# Reshaping a minibinder against a Rotaria ADP-ribosyltransferase

The starting design is a 90-residue minibinder lying against the strands of its target, an NAD(+) ADP-ribosyltransferase from Rotaria (possibly a single domain). All structures and binding effects here are inferred by computation, not observed.

Target sequence: MLGNVHVYCENNHVFDCMLNQTNVENNNNKFYLMQLLKGNDCKKYYVWLRWGRVGYNEQNNLEHFGCDLDEAKRFFCQKFSDKTKNDFYYRHTFTKYPGKYDYVQLDYNPSNECTFQDGLLS

Starting design: MDEFVREYMRLHERLASSIIKAIKAEKREFDELLYLFASSPNTVEINIVFSAKQFTPENIEIAKRIYRKIKEEFKDENLRFNLHVRASSQ

This is the structural model for those sequences.
Amino acid sequence: MLGNVHVYCENNHVFDCMLNQTNVENNNNKFYLMQLLKGNDCKKYYVWLRWGRVGYNEQNNLEHFGCDLDEAKRFFCQKFSDKTKNDFYYRHTFTKYPGKYDYVQLDYNPSNECTFQDGLLS
Amino acid sequence: MDEFVREYMRLHERLASSIIKAIKAEKREFDELLYLFASSPNTVEINIVFSAKQFTPENIEIAKRIYRKIKEEFKDENLRFNLHVRASSQ
């Protein structure tokens, strides 16, 4: 059992994203990770945020939304917009803005991905 | 309240740490990013994202080796693991 929560999905949107900001001049690599979490057997929602510099101790925050999915989604999407100036639902046409985070696009194009699935129980 | 999510957070840290250790054991300099999440109560999606120049058959085979090591290490956890080896769009 992977614990009591998993990442929320709806309409082919996985509410999980990796944002990063690389400053080549300073050899600085910052990350900002966001996950909207849903209780496995209940209507409890959370947004888990993790951030820092790659290779250093990270900080995190867990926001609670009780059963209010709409507020959790609004918070998640607002954070995406604040960090990137892009709309989460239109991230497939993402634009990098100066001074903002970049989005690590998970490209589901088969030519850019190799997927290996675990079998069922052994 | 935080206890409800705490086990997910701890397992996530254990998995990430084990994968990073396995990557370092390959004794190659990768520019990869590790991205993992639970897609269901018992399924973990492991994403190893290489730069375009490092998205090569050799590095894909290395990622598969790491994947097999992780499945063996966590075999008693009753978890299903899916590996995605991806190229960064950057």

The binder's first helix rests on target V5, Y46 and W48. Its first strand pairs with target V7 and crosses D16 and M18. Its third strand pairs with the target's N112 to D118 stretch, while its second helix covers target F116. Each round tests substitutions on the incumbent, the best design so far.

## Round 1: D2E/F81H

Problem: Is D2E/F81H a stronger or weaker binder than the incumbent?

Solution: Neither; it is predicted to be about on par. In the opening loop, the longer E2 trades a hydrogen bond to target H64 for one to Y46 and a salt bridge with K44. On the third strand, H81 still pairs with target D118 through its backbone, which needs no particular side chain.

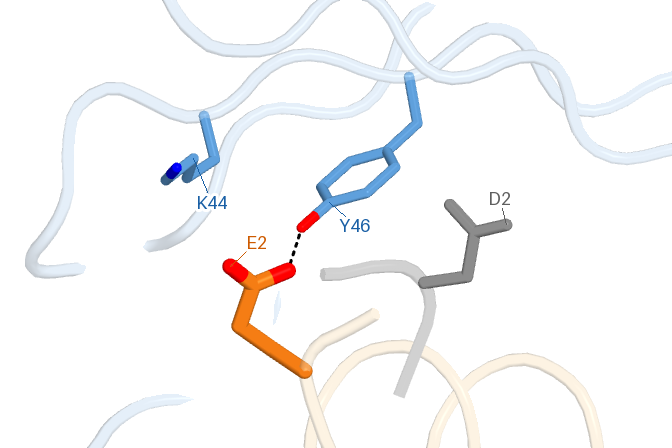
D2E beside target K44 and Y46, with the old binder overlaid on the new pose, the old side chain gray, the new one orange and target residues blue. Only one of the repeated predictions is pictured each time, with dashes for its possible hydrogen bonds; some don't hold up in repeat predictions, and the text doesn't count them.

## Round 2: F37Y/L83Q

Problem: Is binding lower or higher after F37Y/L83Q?

Solution: Essentially the same, in the prediction. On the first strand, Y37 keeps the ring's contacts with target V7, V14 and D16 and adds Y108. On the third, polar Q83 loses leucine's packing and backbone pairing with target F116. Gain and loss may cancel.

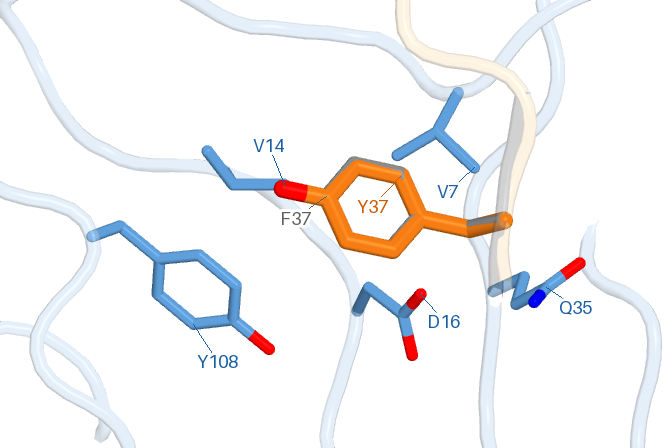
F37Y with target V7, V14, D16 and Y108.

## Round 3: D2I/Y67R

Problem: Is D2I/Y67R worth pursuing for binding?

Solution: No, it is predicted to bind far worse, and no reliable pose emerges. Isoleucine cannot make D2's hydrogen bond to target H64. Arginine removes a second-helix ring that lay on target F116 and hydrogen-bonded to the backbone of F116 and D118. Either change could be responsible.

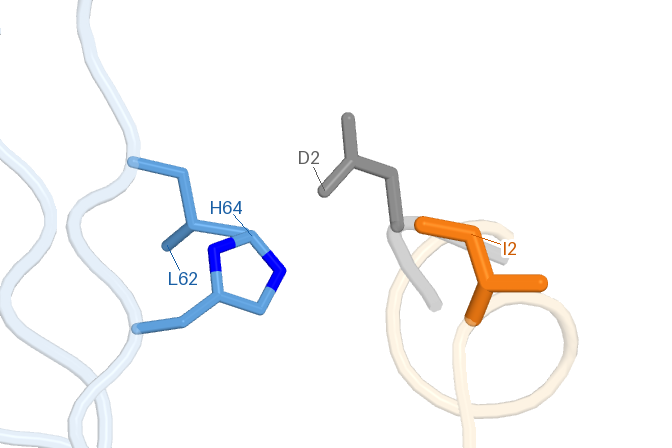
D2I overlaid on the earlier pose, near target L62 and H64.

## Round 4: H12E/K71G

Problem: How does H12E/K71G compare with the incumbent in affinity?

Solution: Its predicted affinity is a close match. In the first helix, E12 still lies on target W48 and adds a hydrogen bond to Q35 and a salt bridge with R50. G71 gives up a salt bridge with target D118, and the second helix loses contacts with F116, perhaps offsetting that gain.

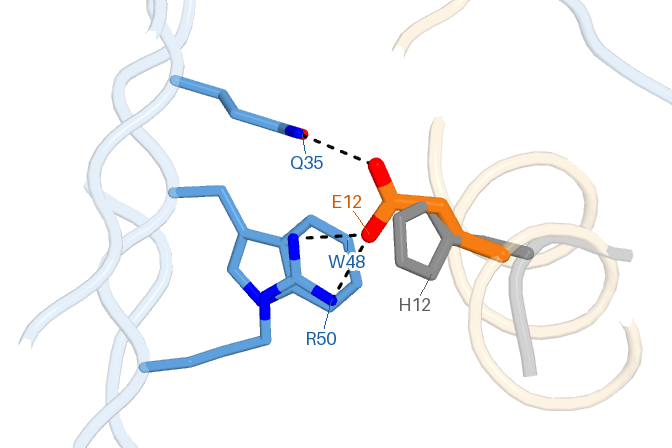
H12E among target Q35, W48 and R50.

## Round 5: Y35H

Problem: Suppose Y35H were present. Would the design become a poorer binder?

Solution: No, a better one by prediction, and it becomes the incumbent. This first-strand histidine keeps the hydrogen bond to target D16 and the packing on D16 and M18, but drops tyrosine's contacts with C17 and L106. The smaller ring may fit beside the aspartate more easily, though the contacts alone do not explain the gain.

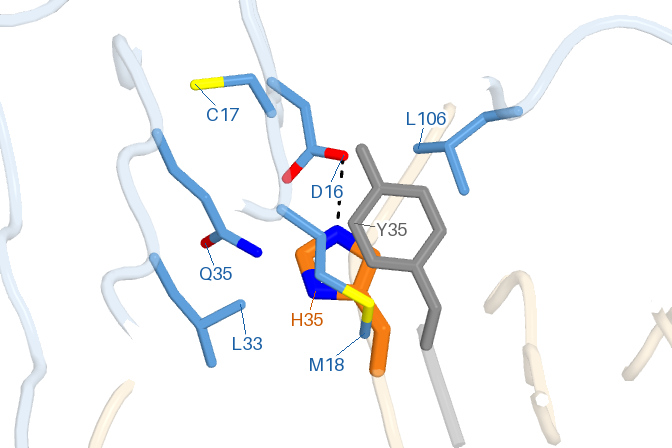
Y35H with target D16, C17, M18 and L106.

## Round 6: L33R

Problem: Does L33R make a stronger or weaker binder?

Solution: Neither; predicted binding is about level, so the incumbent stays. This first-strand position still packs on target M18 and now reaches N20. Arginine's hydrocarbon stem can probably stand in for leucine.

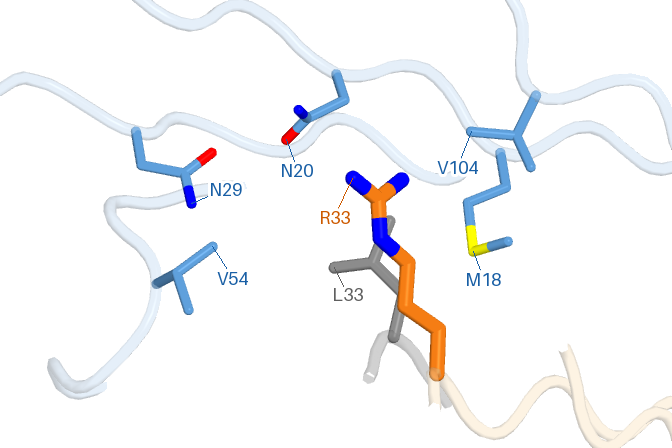
L33R near target M18 and N20.

## Round 7: P41Y/F55Y

Problem: Does P41Y/F55Y lower or raise binding?

Solution: It lowers predicted binding. Both positions sit in binder loops. Y41 keeps the backbone bond to target L2 but loses proline's contact with N40, while Y55 no longer rests on target N112 and E113 as phenylalanine did. Even an added hydroxyl may displace a ring, but the two effects cannot be separated.

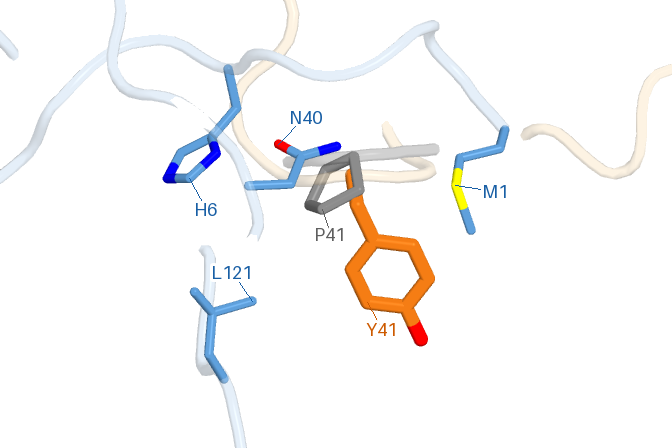
P41Y near target M1, H6 and N40.

## Round 8: E3K/F4V/E32R

Problem: Does E3K/F4V/E32R merit pursuing?

Solution: No, its computed binding is worse. In the first helix, F4 spreads across target N4, V5, G39, C42, K44 and Y46, whereas the small valine reaches only N4. Binder position 3 stays clear of the target, and loop residue R32 only grazes target V54. The lost ring is the likeliest cause, although the charge reversals may contribute.

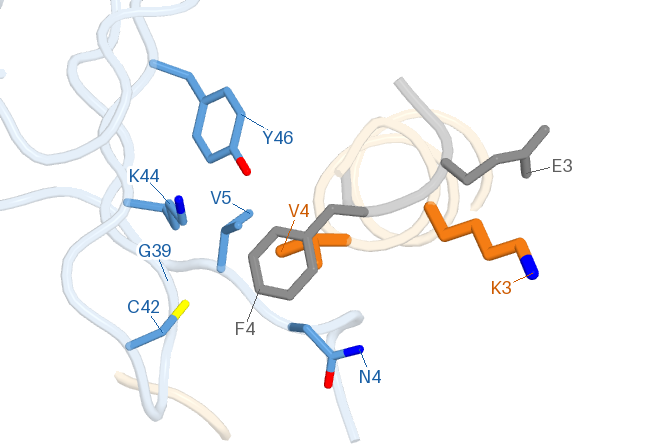
F4V and E3K with target N4, V5, C42 and Y46.

## Round 9: H35E/N42I

Problem: Where does H35E/N42I stand against the incumbent in affinity?

Solution: It falls far short in the prediction and has no dependable pose. Glutamate puts a negative charge where histidine hydrogen-bonded to target D16, so repulsion is plausible. Loop residue N42 had only brushed target M1 and L2, making its replacement the less obvious suspect.

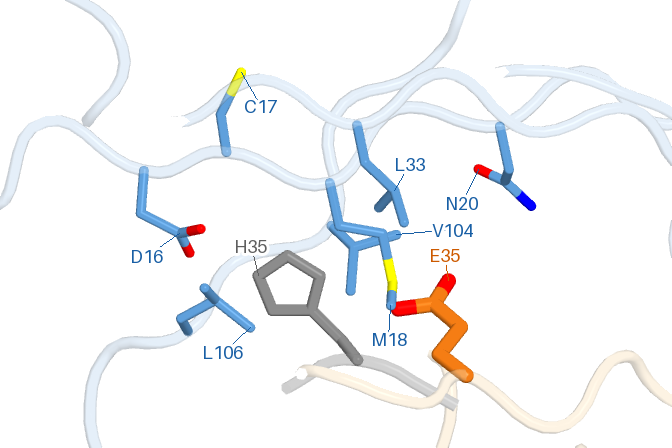
H35E overlaid on the earlier pose, near target D16 and M18.

## Round 10: A38P/F55L

Problem: With A38P/F55L present, would the design bind more poorly?

Solution: Yes, it is expected to, and its placement is uncertain. Binder A38 pairs backbone to backbone with target V7, and proline lacks the amide hydrogen that such pairing uses. F55L also removes the ring from target N112 and E113, so proline may not be the only cause.

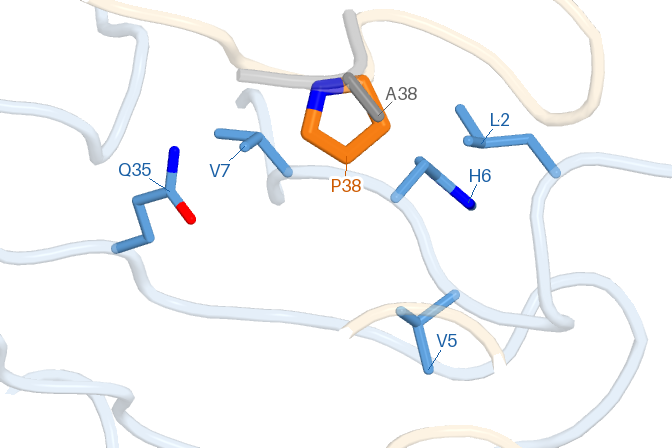
A38P beside target L2, H6 and V7.

## Round 11: F37Y/N42D/A87G

Problem: Is F37Y/N42D/A87G stronger or weaker than the incumbent?

Solution: Stronger, as modelled, and all three substitutions carry forward. Y37 stays on target V7 and V14 but leaves D16, D42 settles against target M1, and binder H35 reaches target L106. At the end of the third strand, G87 loses alanine's contacts with target N112. These mixed changes offer no clear explanation.

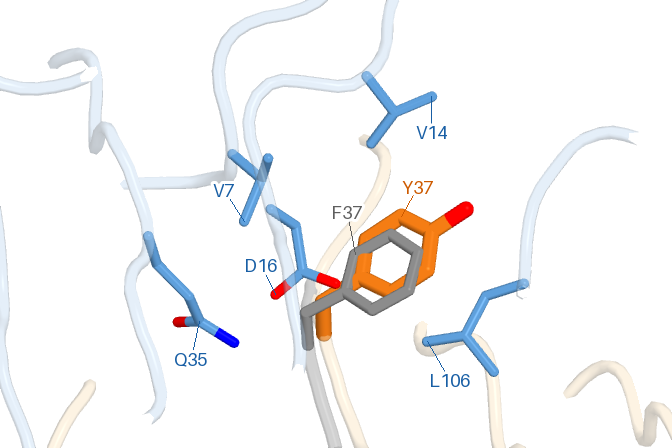
F37Y with target V7, V14 and D16.

## Round 12: N47Y/L83F

Problem: Is binding lower or higher with N47Y/L83F?

Solution: Predicted binding is higher, making this the incumbent. On the second strand, Y47 offers target L106 a broad ring in place of a small amide. F83 keeps leucine's packing on target F116 and restores the backbone pairing there. Both plausibly cover nonpolar surface better, but neither is tested alone.

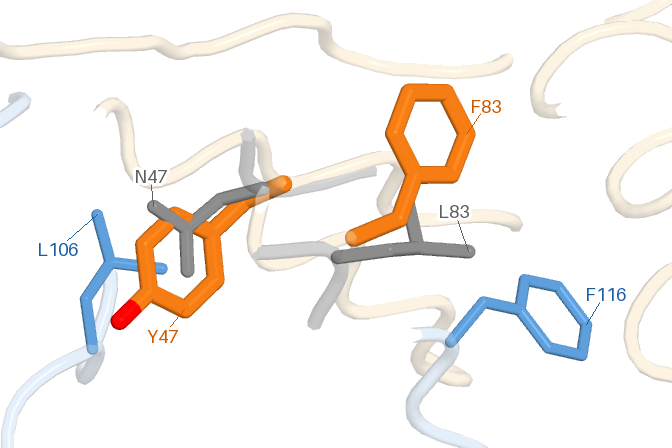
L83F and N47Y with target F116 and L106.

## Round 13: Y47L/S88H

Problem: Is Y47L/S88H worth taking further?

Solution: No, it is computed to bind worse. L47 still touches target L106, and loop residue H88, like serine, only skims target N112. Farther off, binder F4 loses target V5 and Y46. Tyrosine may brace the pose better than leucine, though the local contacts do not show why.

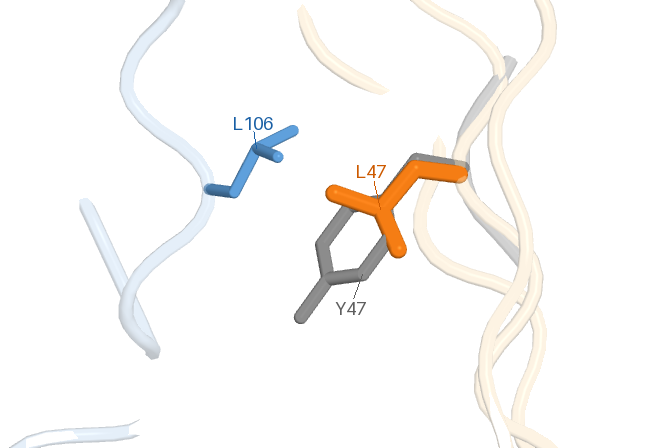
Y47L beside target L106.

## Round 14: H12D

Problem: How does the affinity of H12D compare with the incumbent's?

Solution: It is predicted to fall far short, with no trustworthy pose. Binder H12 packed on target W48. Glutamate was tolerated here in round 4, alongside K71G in an earlier design, so charge alone is an unlikely explanation. Aspartate may be too short to cover target W48 or reach R50, and it favors helices less.

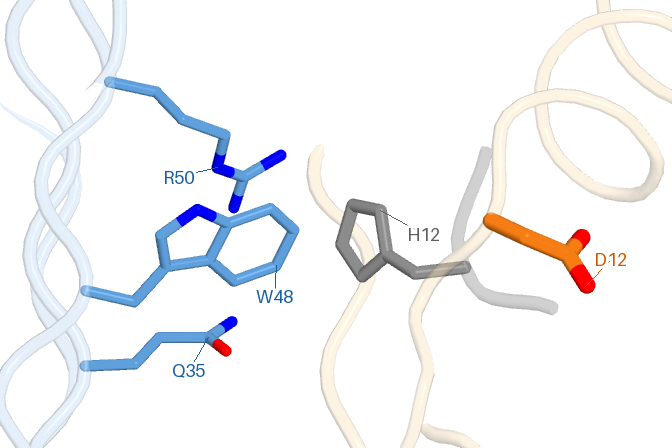
H12D overlaid on the earlier pose, near target Q35, W48 and R50.

## Round 15: S39I/S88K/S89K

Problem: Suppose S39I/S88K/S89K were introduced. Would binding be poorer?

Solution: Yes, according to the prediction. S39, on the first strand, brushed target H6 and V7, while I39 makes no lasting contact here. In the closing loop, K88 leaves target N112 to hydrogen-bond with N20, and K89 stays free. Binder Y37 and A38 lose target V14 and H6 respectively, suggesting a less well seated strand.

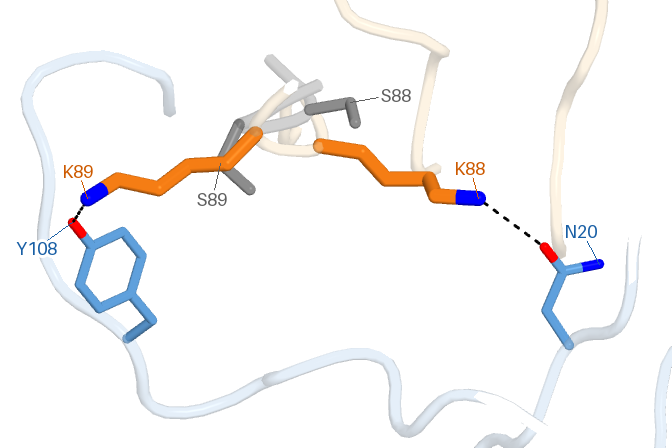
S88K and S89K near target N20 and Y108.

## Round 16: V5L/F55L/Y67F

Problem: Is V5L/F55L/Y67F a stronger or weaker binder?

Solution: Far weaker, as computed. In the first helix, L5 keeps valine's contacts with target V5, Y46 and L62, but L55 loses target N112 and E113. F67 lacks the hydroxyl that bonded to the backbone of target Q117 and D118, and its ring leaves F116 too. These losses along one target segment probably explain the drop.

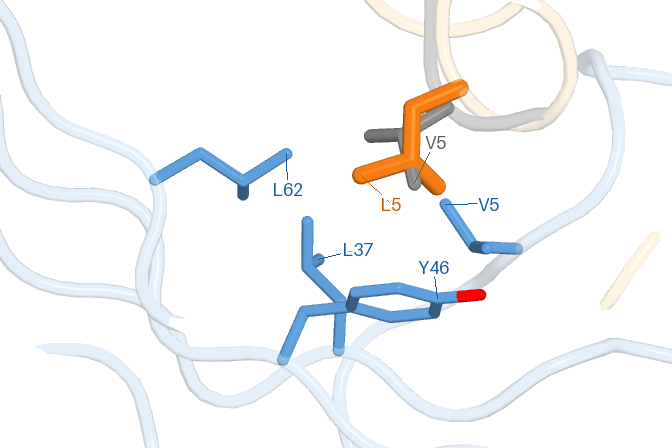
V5L among target V5, L37, Y46 and L62.

## Round 17: L11K/K64A

Problem: Does binding fall or rise after L11K/K64A?

Solution: It falls in the model, and the pose shifts. K11, in the first helix, still touches target L2, but A64, in the second, loses lysine's packing on target F116. Binder F4 and V5 also slip off target V5. Lysine's long stem may have been useful nonpolar cover at position 64.

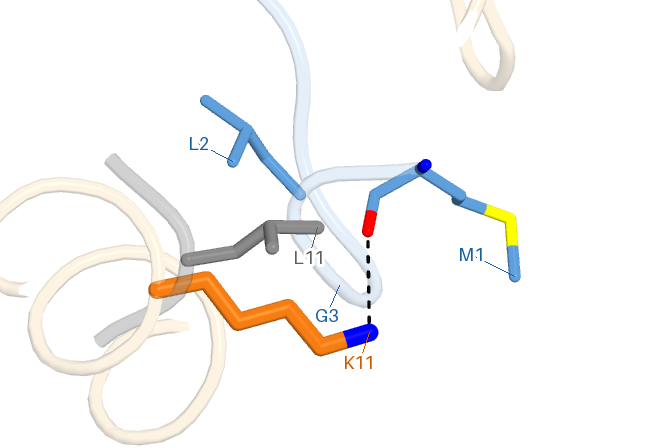
L11K near target M1, L2 and G3.

## Round 18: D2L/S40H

Problem: Is D2L/S40H worth pursuing?

Solution: No, it is expected to bind worse. Binder L2 packs on target H64, which aspartate only grazed in the incumbent, and first-strand H40 brushes target H6 much as serine did. The contacts leave the decline unexplained.

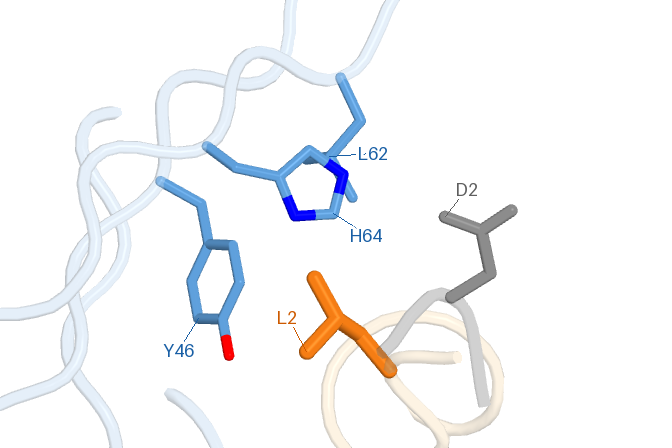
D2L near target Y46, L62 and H64.

## Round 19: A38F/S39I

Problem: How does A38F/S39I compare with the incumbent in affinity?

Solution: It outperforms the incumbent in the prediction and replaces it. F38 lets go of target L2 but keeps H6 and the backbone pairing with V7. I39 now packs on target C9 and V14, a nonpolar patch that suits isoleucine. It made no such contact in round 15, so its value may depend on the accompanying substitutions.

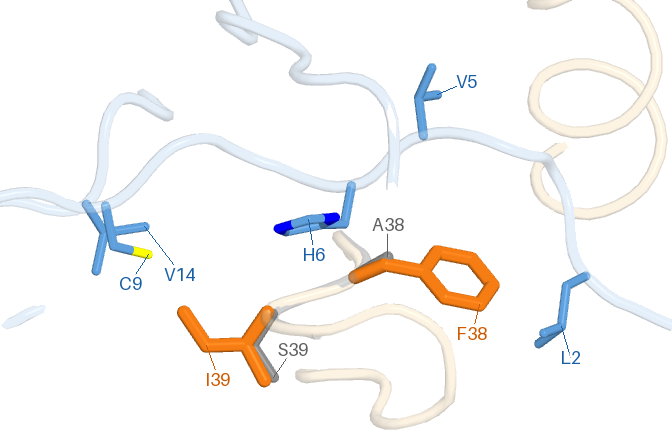
A38F and S39I with target H6, C9 and V14.

## The resulting design

The best design overall carries Y35H/F37Y/A38F/S39I/N42D/N47Y/L83F/A87G. It is predicted to bind far better than the start, with a confidently modelled interface.

Final sequence: MDEFVREYMRLHERLASSIIKAIKAEKREFDELLHLYFISPDTVEIYIVFSAKQFTPENIEIAKRIYRKIKEEFKDENLRFNFHVRGSSQ

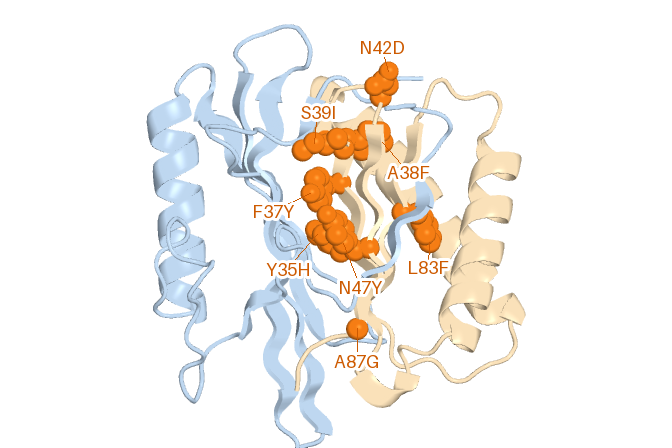
The final complex, with the target pale blue, the binder pale orange and the changed side chains as orange spheres.

## What this target wants

The predictions favor backbone pairing at two sites: binder position 38 with target V7, and the third strand with target N112 to D118. Along the first strand, they favor H35 facing target D16, followed by Y37, F38 and I39 over target H6, V7, C9 and V14. Nearby, binder Y47 covers target L106.

In the first helix, they favor a large ring at position 4 and a side chain at 12 long enough to lie on target W48. Around target F116, they favor binder F83, K64 and Y67 with its hydroxyl, while binder F55 rests on target N112 and E113.

The clearest substitution to avoid is aspartate at binder position 12. Glutamate at 35, proline at 38, nonpolar residues at 2 and replacements of F4, F55 or Y67 also accompany weaker predicted binding, though each is tested only in combination.